# Fitting a minibinder helix to a DSBA oxidoreductase

The site on this DSBA oxidoreductase from Bacteroidota poses a problem of mixed chemistry. Its helices and strands supply mostly nonpolar side chains, while the neighboring loops present amides, backbone groups and charges of both signs. A binder has to meet both kinds of surface over a short distance.

None of the binders described here has been made or assayed: all structures and binding effects are predictions.

Target sequence: MSLKPAVSKTDHIQGKKDSDIVIVEYGDYQCPYCGAAYPVLKEMMKKYGSKIQFVFRNFPLSEMHQYARPAAIAAEAAALQGKFWEMHDAIYENQEYLSEAFLLELAEKLELDPHQFNTDIKKLEVATKIDSDFESGIMSGVNGTPSLFVNGRKFNGSPEDLLQLMSEIAK

Starting binder, 81 residues: SNVQTPAELAQDNEAVQLNLIYEFAKHGVDEYDERRDELSEDEERDYRRLKREAIKALQKLIELGDGDEALYRRRIAELRQ

Structure prediction before any mutation:
């Protein structure tokens, strides 16, 4: 399965932005499997991040997860203040406490402008980004979260399997 | 396509593995190339090993029919120089 669309400047990218290894995660902020994947992918970026572009795309399973879309909205609103990855990390690190009130608390902890944040969570561009990510996941063959792509190819294993594979290859 | 058979899923995972093997080996080759005339005997051996691993990964990607065969053949030729 090919990743559709390919990674572009409209994506949230961390790691080495010109790297030849590009990893895309489609994730849901309330998915327990994504929460379990988070520390594994963090470890991968610690060890190999100088060789990796890492991209997160929203895939909220809103019918199953009441706060998945609100959390995605919070992260994208934080992105408008230059703090996407900080909010992304804070959400997964506190996944068990998710509520709309808690997401506001995270925004305050990250020192986001609270008036701007409350405005930004209502913006059409935030909703459109999330919907576009979701549609791209469907087109790319995502049928659950987390879903990982390596250089545009779907990886049919766990985040632990990918980390193990990279560690074996790096030896 | 958007829907994959079990055989296509297994081939995608093998292609991911081979692509990662190539990229890691190629990165090491490039690092040695930056100081090509300063390599120790052990580093020279490692350099040649990494080249062989990169070439082998590309050859297997060609055998799978995965990706751009013409590109892989050019990369093999470059590594053999």
């Amino acid at each position: 399965m090919s990743l559709k669309p390919a990674v572009s400047k409209t994506d949230h990218i961390q790691g080495k932005k010109d790297s030849d290894i590009v990893i895309v995660e489609y994730g849901d902020y309330q998915c327990p499997y994504c929460g379990a994947a988070y520390p594994v992918l963090k470890e991968m970026m610690k060890k190999y991040g100088s060789k990796i572009q890492f991209v997160f795309r929203n895939f909220p399973l809103s019918e199953m997860h009441q706060y998945a879309r609100p959390a995605a909205i919070a992260a994208e609103a934080a992105a408008l203040q230059g703090k996407f990855w900080e909010m992304h990390d804070a959400i997964y690190e506190n996944q068990e406490y998710l509520s709309e009130a808690f997401l506001l608390e995270l925004a305050e902890k990250l020192e986001l402008d609270p008036h701007q944040f409350n405005t930004d969570i209502k913006k059409l561009e935030v909703a459109t980004k999330i919907d576009s990510d979701f549609e791209s996941g469907i087109m790319s063959g995502v049928n659950g979260t987390p879903s990982l792509f390596v250089n545009g190819r779907k990886f049919n294993g766990s985040p632990e399997d990918l980390l193990q594979l990279m560690s074996e290859i790096a030896k | 396509s958007n829907v994959q058979t079990p055989a296509e899923l297994a081939q995608d995972n093998e292609a991911v593995q081979l692509n990662l093997i190539y990229e890691f080996a190629k990165h090491g080759v490039d690092e040695y190339d930056e100081r090509r005339d300063e390599l120790s005997e052990d580093e020279e051996r490692d350099y040649r090993r990494l080249k062989r691993e990169a070439i082998k990964a590309l050859q297997k990607l060609i055998e799978l029919g995965d990706g751009d065969e013409a590109l892989y053949r050019r990369r093999i030729a470059e590594l053999r120089q």

The binder meets the target mainly through its first helix. Each step makes one change to the working design, meaning the best variant so far, and is compared with it.

## The face of the first helix

Step 1 is Asn13→Phe. The binder's Asn13 rests against Asn156, in a target loop, and forms a hydrogen bond to its backbone. The modelled interaction gets much weaker, and the variant cannot be placed reliably on the target. A phenyl ring cannot replace the amide's hydrogen bond, and its bulk probably crowds the loop as well. Asn13 stays.

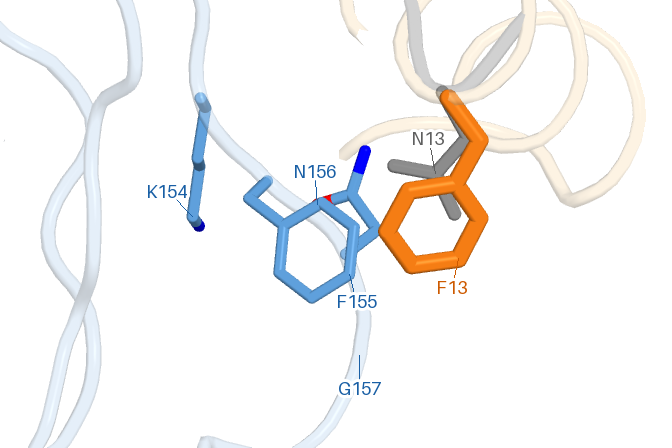
Asn13→Phe overlaid on the earlier pose, with the old side chain in gray, the new one in orange, and target Lys154, Phe155, Asn156 and Gly157 in blue. Each close-up shows one of several predicted models, with close polar atoms joined by dashes; the discussion ignores those that don't recur across predictions.

Step 2, Phe24→Met, replaces a binder ring that lies among target Ile21, Tyr48, Lys51, Met166, Ile169 and Ala170. The result is a far weaker modelled interaction, with no dependable structure for the complex. Methionine is also nonpolar, but it is narrow and flexible, and likely cannot cover the surface that a flat ring does. Phe24 is kept.

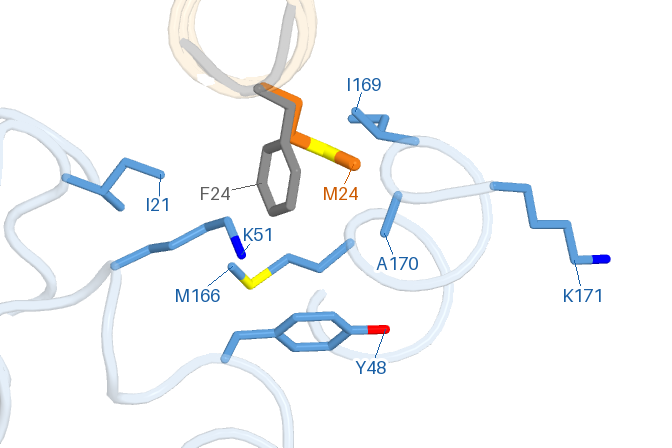
Phe24→Met overlaid on the earlier pose, among target Ile21, Tyr48, Lys51, Met166 and Ile169.

In step 3 the change is Leu20→Glu. The binder's leucine touches target Ile21, Val150, Leu165 and Ile169, where strands meet a helix. The modelled interaction weakens sharply, and leucine is retained. The variant's position is uncertain, but a carboxylate among these hydrocarbon side chains would presumably give up its water without finding a polar partner.

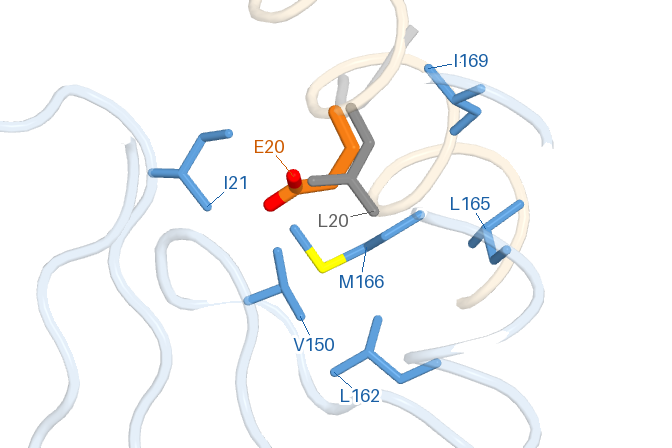
Leu20→Glu overlaid on the earlier pose, with target Ile21, Val150, Leu165 and Ile169.

Step 4 makes Ile21→Tyr in the binder, whose own Ile21 leans on target Ile169. This leaves the modelled interaction much weaker and the binding geometry unresolved, so the change is dropped. The long, rigid phenol side chain may be hard to accommodate beside the target helix.

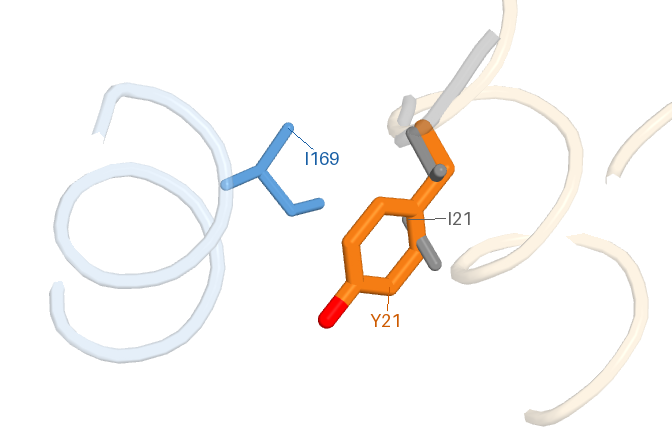
The binder's Ile21→Tyr change beside target Ile169.

Step 5 tries Ile21→Lys at the same binder position, again replacing the branched side chain next to target Ile169. The strength of the modelled interaction is about the same, and isoleucine stays. Lysine still touches Ile169, plausibly through its methylene groups while its amine remains in water. Taken with tyrosine, this suggests that shape matters more here than strict hydrophobicity.

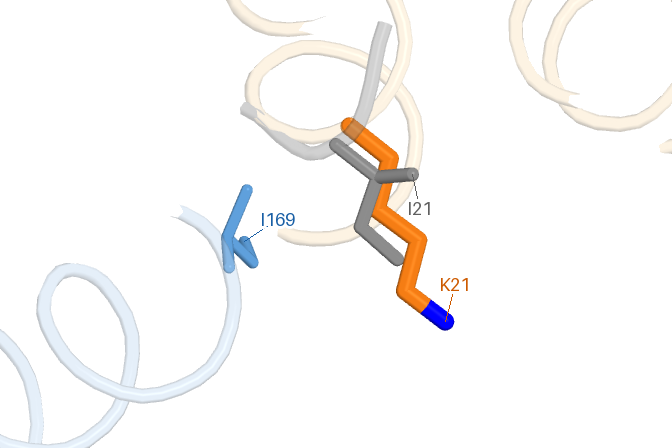
The binder's Ile21→Lys change beside target Ile169.

Val16→Phe is step 6. The binder's valine sits against target Val150, Arg153 and Phe155. The modelled interaction gets weaker, and valine remains. No trustworthy pose emerges, but a reasonable inference is that the ring needs more room than this spot offers and holds the helix away from the target.

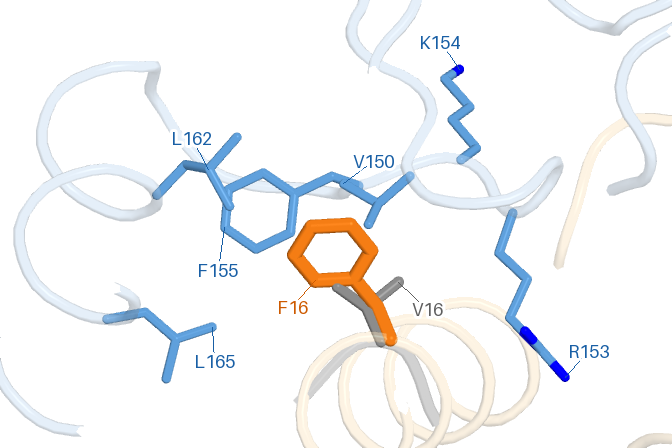
Val16→Phe overlaid on the earlier pose, near target Val150, Arg153 and Phe155.

Step 7, Asp12→Trp, alters a binder residue that hydrogen-bonds to the backbone of target Met1. A large weakening of the modelled interaction follows, and the prediction settles on no clear arrangement. The indole cannot accept a hydrogen bond as the carboxylate does, and it may also be too large for the space. The working design keeps Asp12.

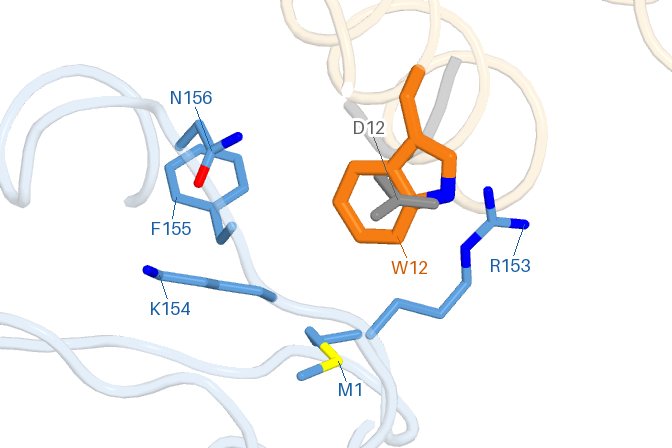
Asp12→Trp with target Met1, Arg153, Lys154, Phe155 and Asn156.

Step 8 is Gln17→Arg, at a binder position that lies against Leu165 in a target helix. The modelled interaction gets much stronger, and Arg17 enters the working design. Arginine touches the same leucine and shows no new salt bridge, so the contacts do not explain the gain. Its longer chain may cover the leucine better, or its charge may suit the surroundings.

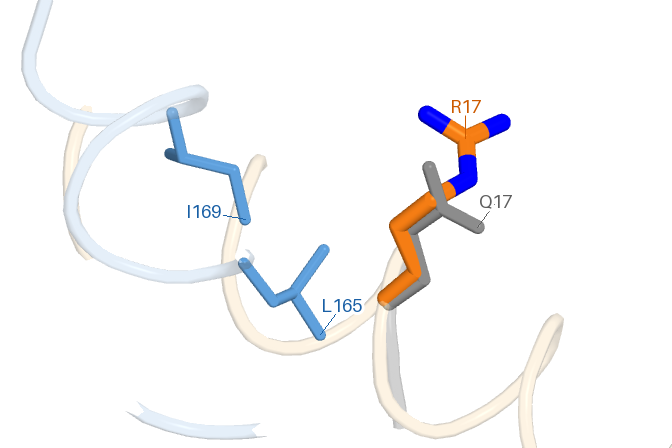
Gln17→Arg next to target Leu165 and Ile169.

## Beside the target's Asn156 loop

Step 9 introduces Leu9→Tyr near the start of the first helix, where the binder's leucine contacts target Asn156. The modelled interaction is essentially unchanged, and tyrosine is not adopted. Tyr9 keeps the contact and adds hydrogen bonds with Asn156 that involve backbone groups, while binder Asp12 regains the bond to target Met1 seen in the starting design. Such bonds may only repay the cost of removing water from the groups that form them.

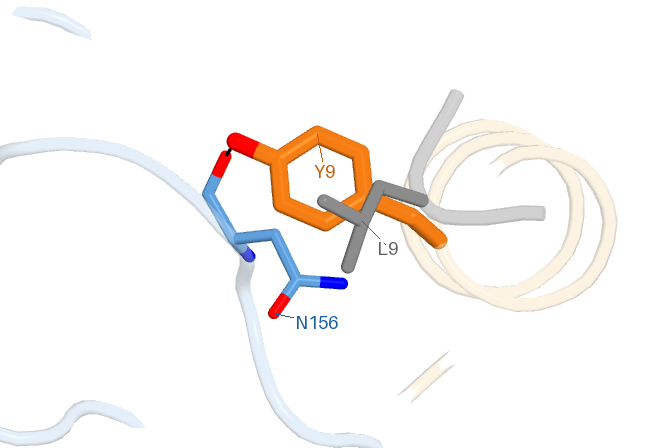
Leu9→Tyr beside target Asn156.

Step 10, Leu9→Lys, puts a charged side chain in place of that same leucine next to target Asn156. The modelled interaction strengthens, and Lys9 is carried forward with Arg17. Lysine still lies against Asn156, binder Gln4 gains a hydrogen bond to that residue, and binder Asp12 bonds to the backbone of target Met1. The Asp12 bond also appears with tyrosine, so it is unlikely to be the whole reason. A flexible, positive side chain may simply suit this polar edge better.

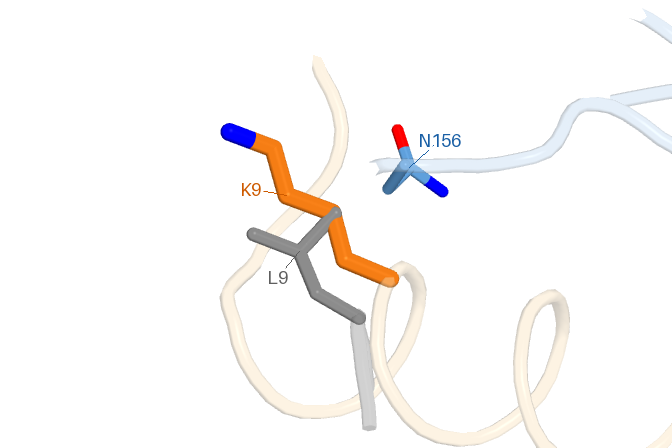
Leu9→Lys beside target Asn156.

## The pocket by the target's Tyr48

In step 11, Phe24→Trp enlarges the binder ring that contacts target Ile21, Tyr48, Lys51, Met166, Ile169 and Ala170. The modelled interaction comes out weaker, so phenylalanine stays. Tryptophan holds most of these contacts but loses Tyr48. Elsewhere, binder Tyr72 gains a hydrogen bond to target Arg153, and binder Asp12 loses touch with that arginine. The larger ring probably has to sit differently in the pocket.

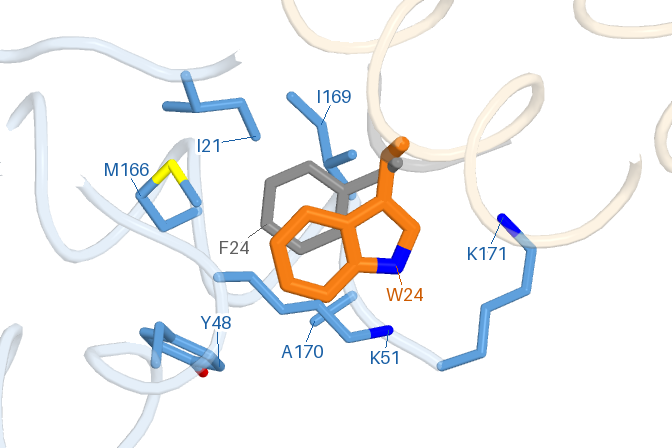
Phe24→Trp among target Ile21, Tyr48, Lys51, Met166, Ile169 and Ala170.

Step 12 applies Phe24→Met to the same pocket-filling ring, now in a binder carrying Lys9 and Arg17. The modelled interaction becomes far weaker, and the change is set aside. This time there is a pose to read: methionine reaches target Ile21, Ile169 and Ala170 but misses Tyr48, Lys51 and Met166. Binder Asp12 also loses its contacts with target Met1 and Arg153, which suggests that an underfilled pocket can unsettle distant parts of the helix.

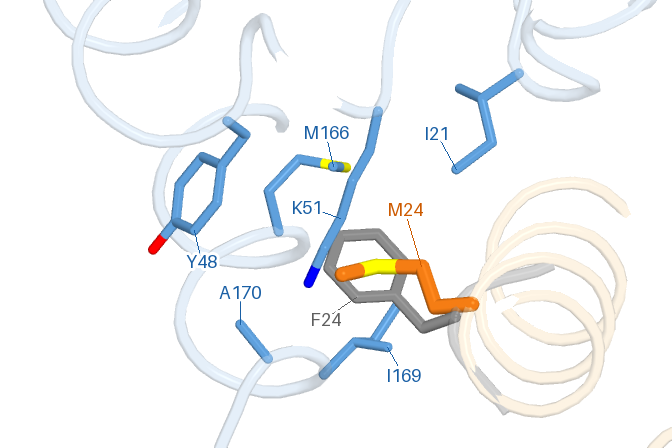
Phe24→Met among target Ile21, Tyr48, Lys51, Met166, Ile169 and Ala170.

## The binder's N-terminal edge

Step 13 is Lys9→Arg, exchanging one positive side chain for another where the binder meets target Asn156. The modelled interaction holds about level, and Lys9 remains. Arginine makes the same contact, consistent with a position that favors a long, positive side chain and cares little about its exact end group.

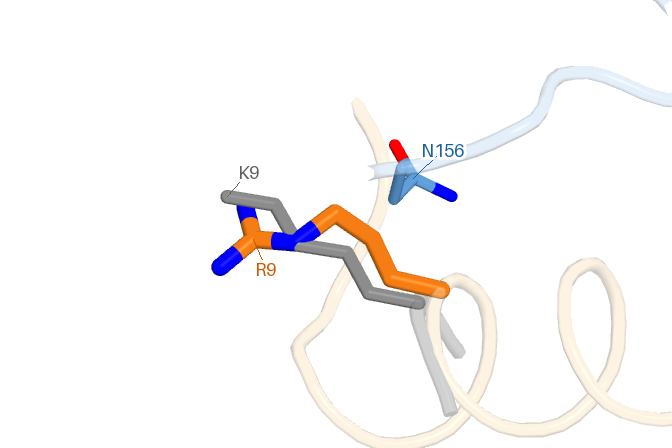
Lys9→Arg beside target Asn156.

Step 14, Val3→Leu, falls in the binder's opening loop, where valine only grazes target Met1. There is no appreciable shift in the modelled interaction, so valine is kept. Leucine brushes target Asn143 instead. Neither side chain appears to bury enough surface to matter.

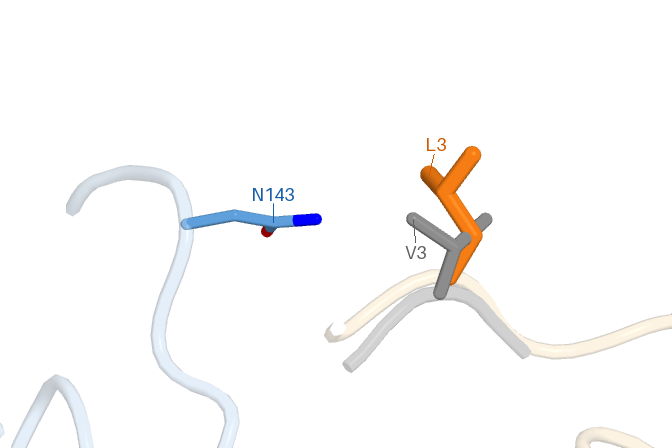
Val3→Leu near target Asn143.

## The central patch and its rim

Step 15 makes Val16→Ala, trimming the binder side chain that meets target Val150, Arg153 and Phe155. The modelled interaction gets much weaker, with no reliable placement of the binder, and Val16 stays. Alanine probably leaves a gap. Since phenylalanine also fares poorly, the position seems to call for something close to valine in size.

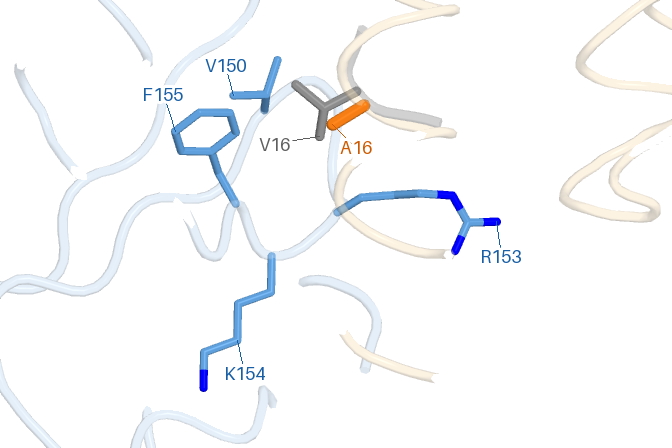
Val16→Ala overlaid on the earlier pose, near target Val150, Arg153, Lys154 and Phe155.

Phe24→Leu, step 16, puts a branched aliphatic group in place of the binder ring that spans the pocket between target Tyr48 and Ile169. The modelled interaction weakens greatly, and phenylalanine is retained. Like methionine, leucine keeps target Ile21, Ile169 and Ala170 while losing Tyr48, Lys51 and Met166. Binder His27 and Asp12 part from target Lys51 and Arg153, respectively, and a new hydrogen bond from binder Tyr72 to Arg153 does not compensate. Nonpolar character alone seems insufficient without the ring's reach and shape.

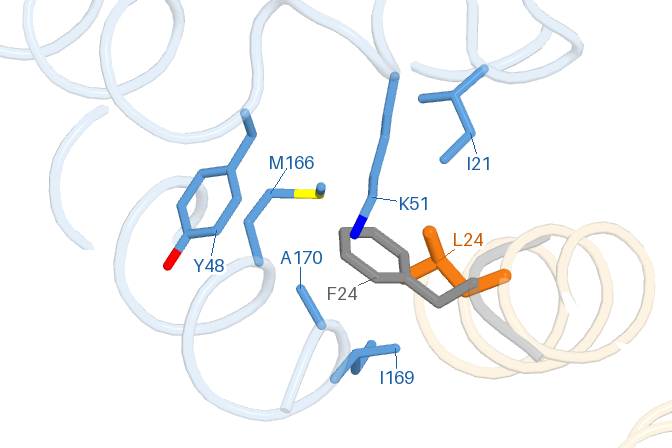
Phe24→Leu among target Ile21, Tyr48, Lys51, Met166, Ile169 and Ala170.

Step 17 is Glu23→Gly. The binder's glutamate touches target Asp20 and Ile21, with its carboxylate close to that of the aspartate. The modelled interaction gets stronger, and Gly23 joins the working design. Glycine hardly reaches either residue, but its neighbors engage: binder Asn19 settles against target Asn151, binder Tyr22 meets target Asp20, and binder His27 hydrogen-bonds to target Lys16. The contact between binder Asp12 and target Arg153 is lost. Relief of charge repulsion, perhaps with a closer approach, likely outweighs glycine's usual cost to a helix, though this change cannot separate charge from size.

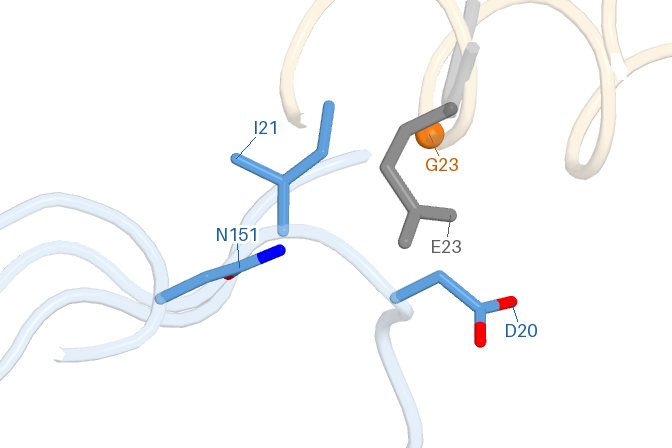
Glu23→Gly with target Asp20, Ile21 and Asn151.

## The interface as a whole

The best design in the series combines Leu9→Lys, Gln17→Arg and Glu23→Gly. Its modelled interaction is much stronger than that of the starting binder, and its interface is predicted with confidence.

Final binder sequence: SNVQTPAEKAQDNEAVRLNLIYGFAKHGVDEYDERRDELSEDEERDYRRLKREAIKALQKLIELGDGDEALYRRRIAELRQ

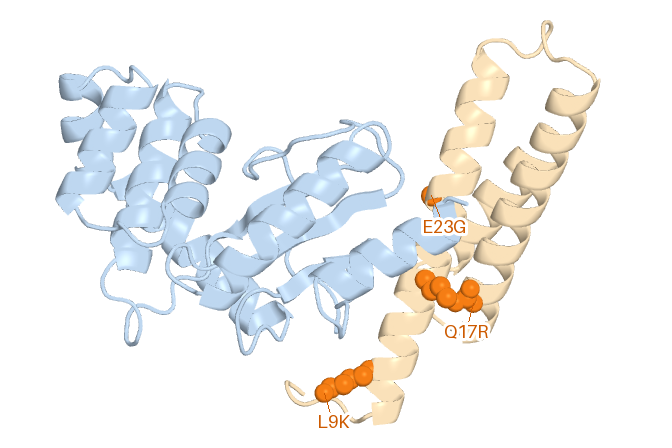
The whole final complex, with the target in pale blue, the binder in pale orange, and the side chains that differ from the start as orange spheres.

The predictions favor a helix with a closely fitted nonpolar center at binder positions 16, 20 and 24. Valine at 16 does better than either a smaller or a larger residue. Leucine at 20 suits the hydrocarbon surface around target Val150 and Leu165, where an acid is best avoided. Phenylalanine at 24 is the only residue tried that is seen to reach target Tyr48; tryptophan falls short of it, and leucine and methionine fall far short.

Around that center, the predictions favor polar side chains. Binder Asp12 and Asn13 hydrogen-bond to the target backbone and are poor places for large aromatics. Arginine at 17 gives the largest predicted gain, and lysine or arginine serves at 9. Binder position 21 accepts isoleucine or lysine but not tyrosine, while valine and leucine are interchangeable at 3. At 23, glycine is preferred to glutamate, which argues for keeping that position small and free of negative charge where it faces target Asp20.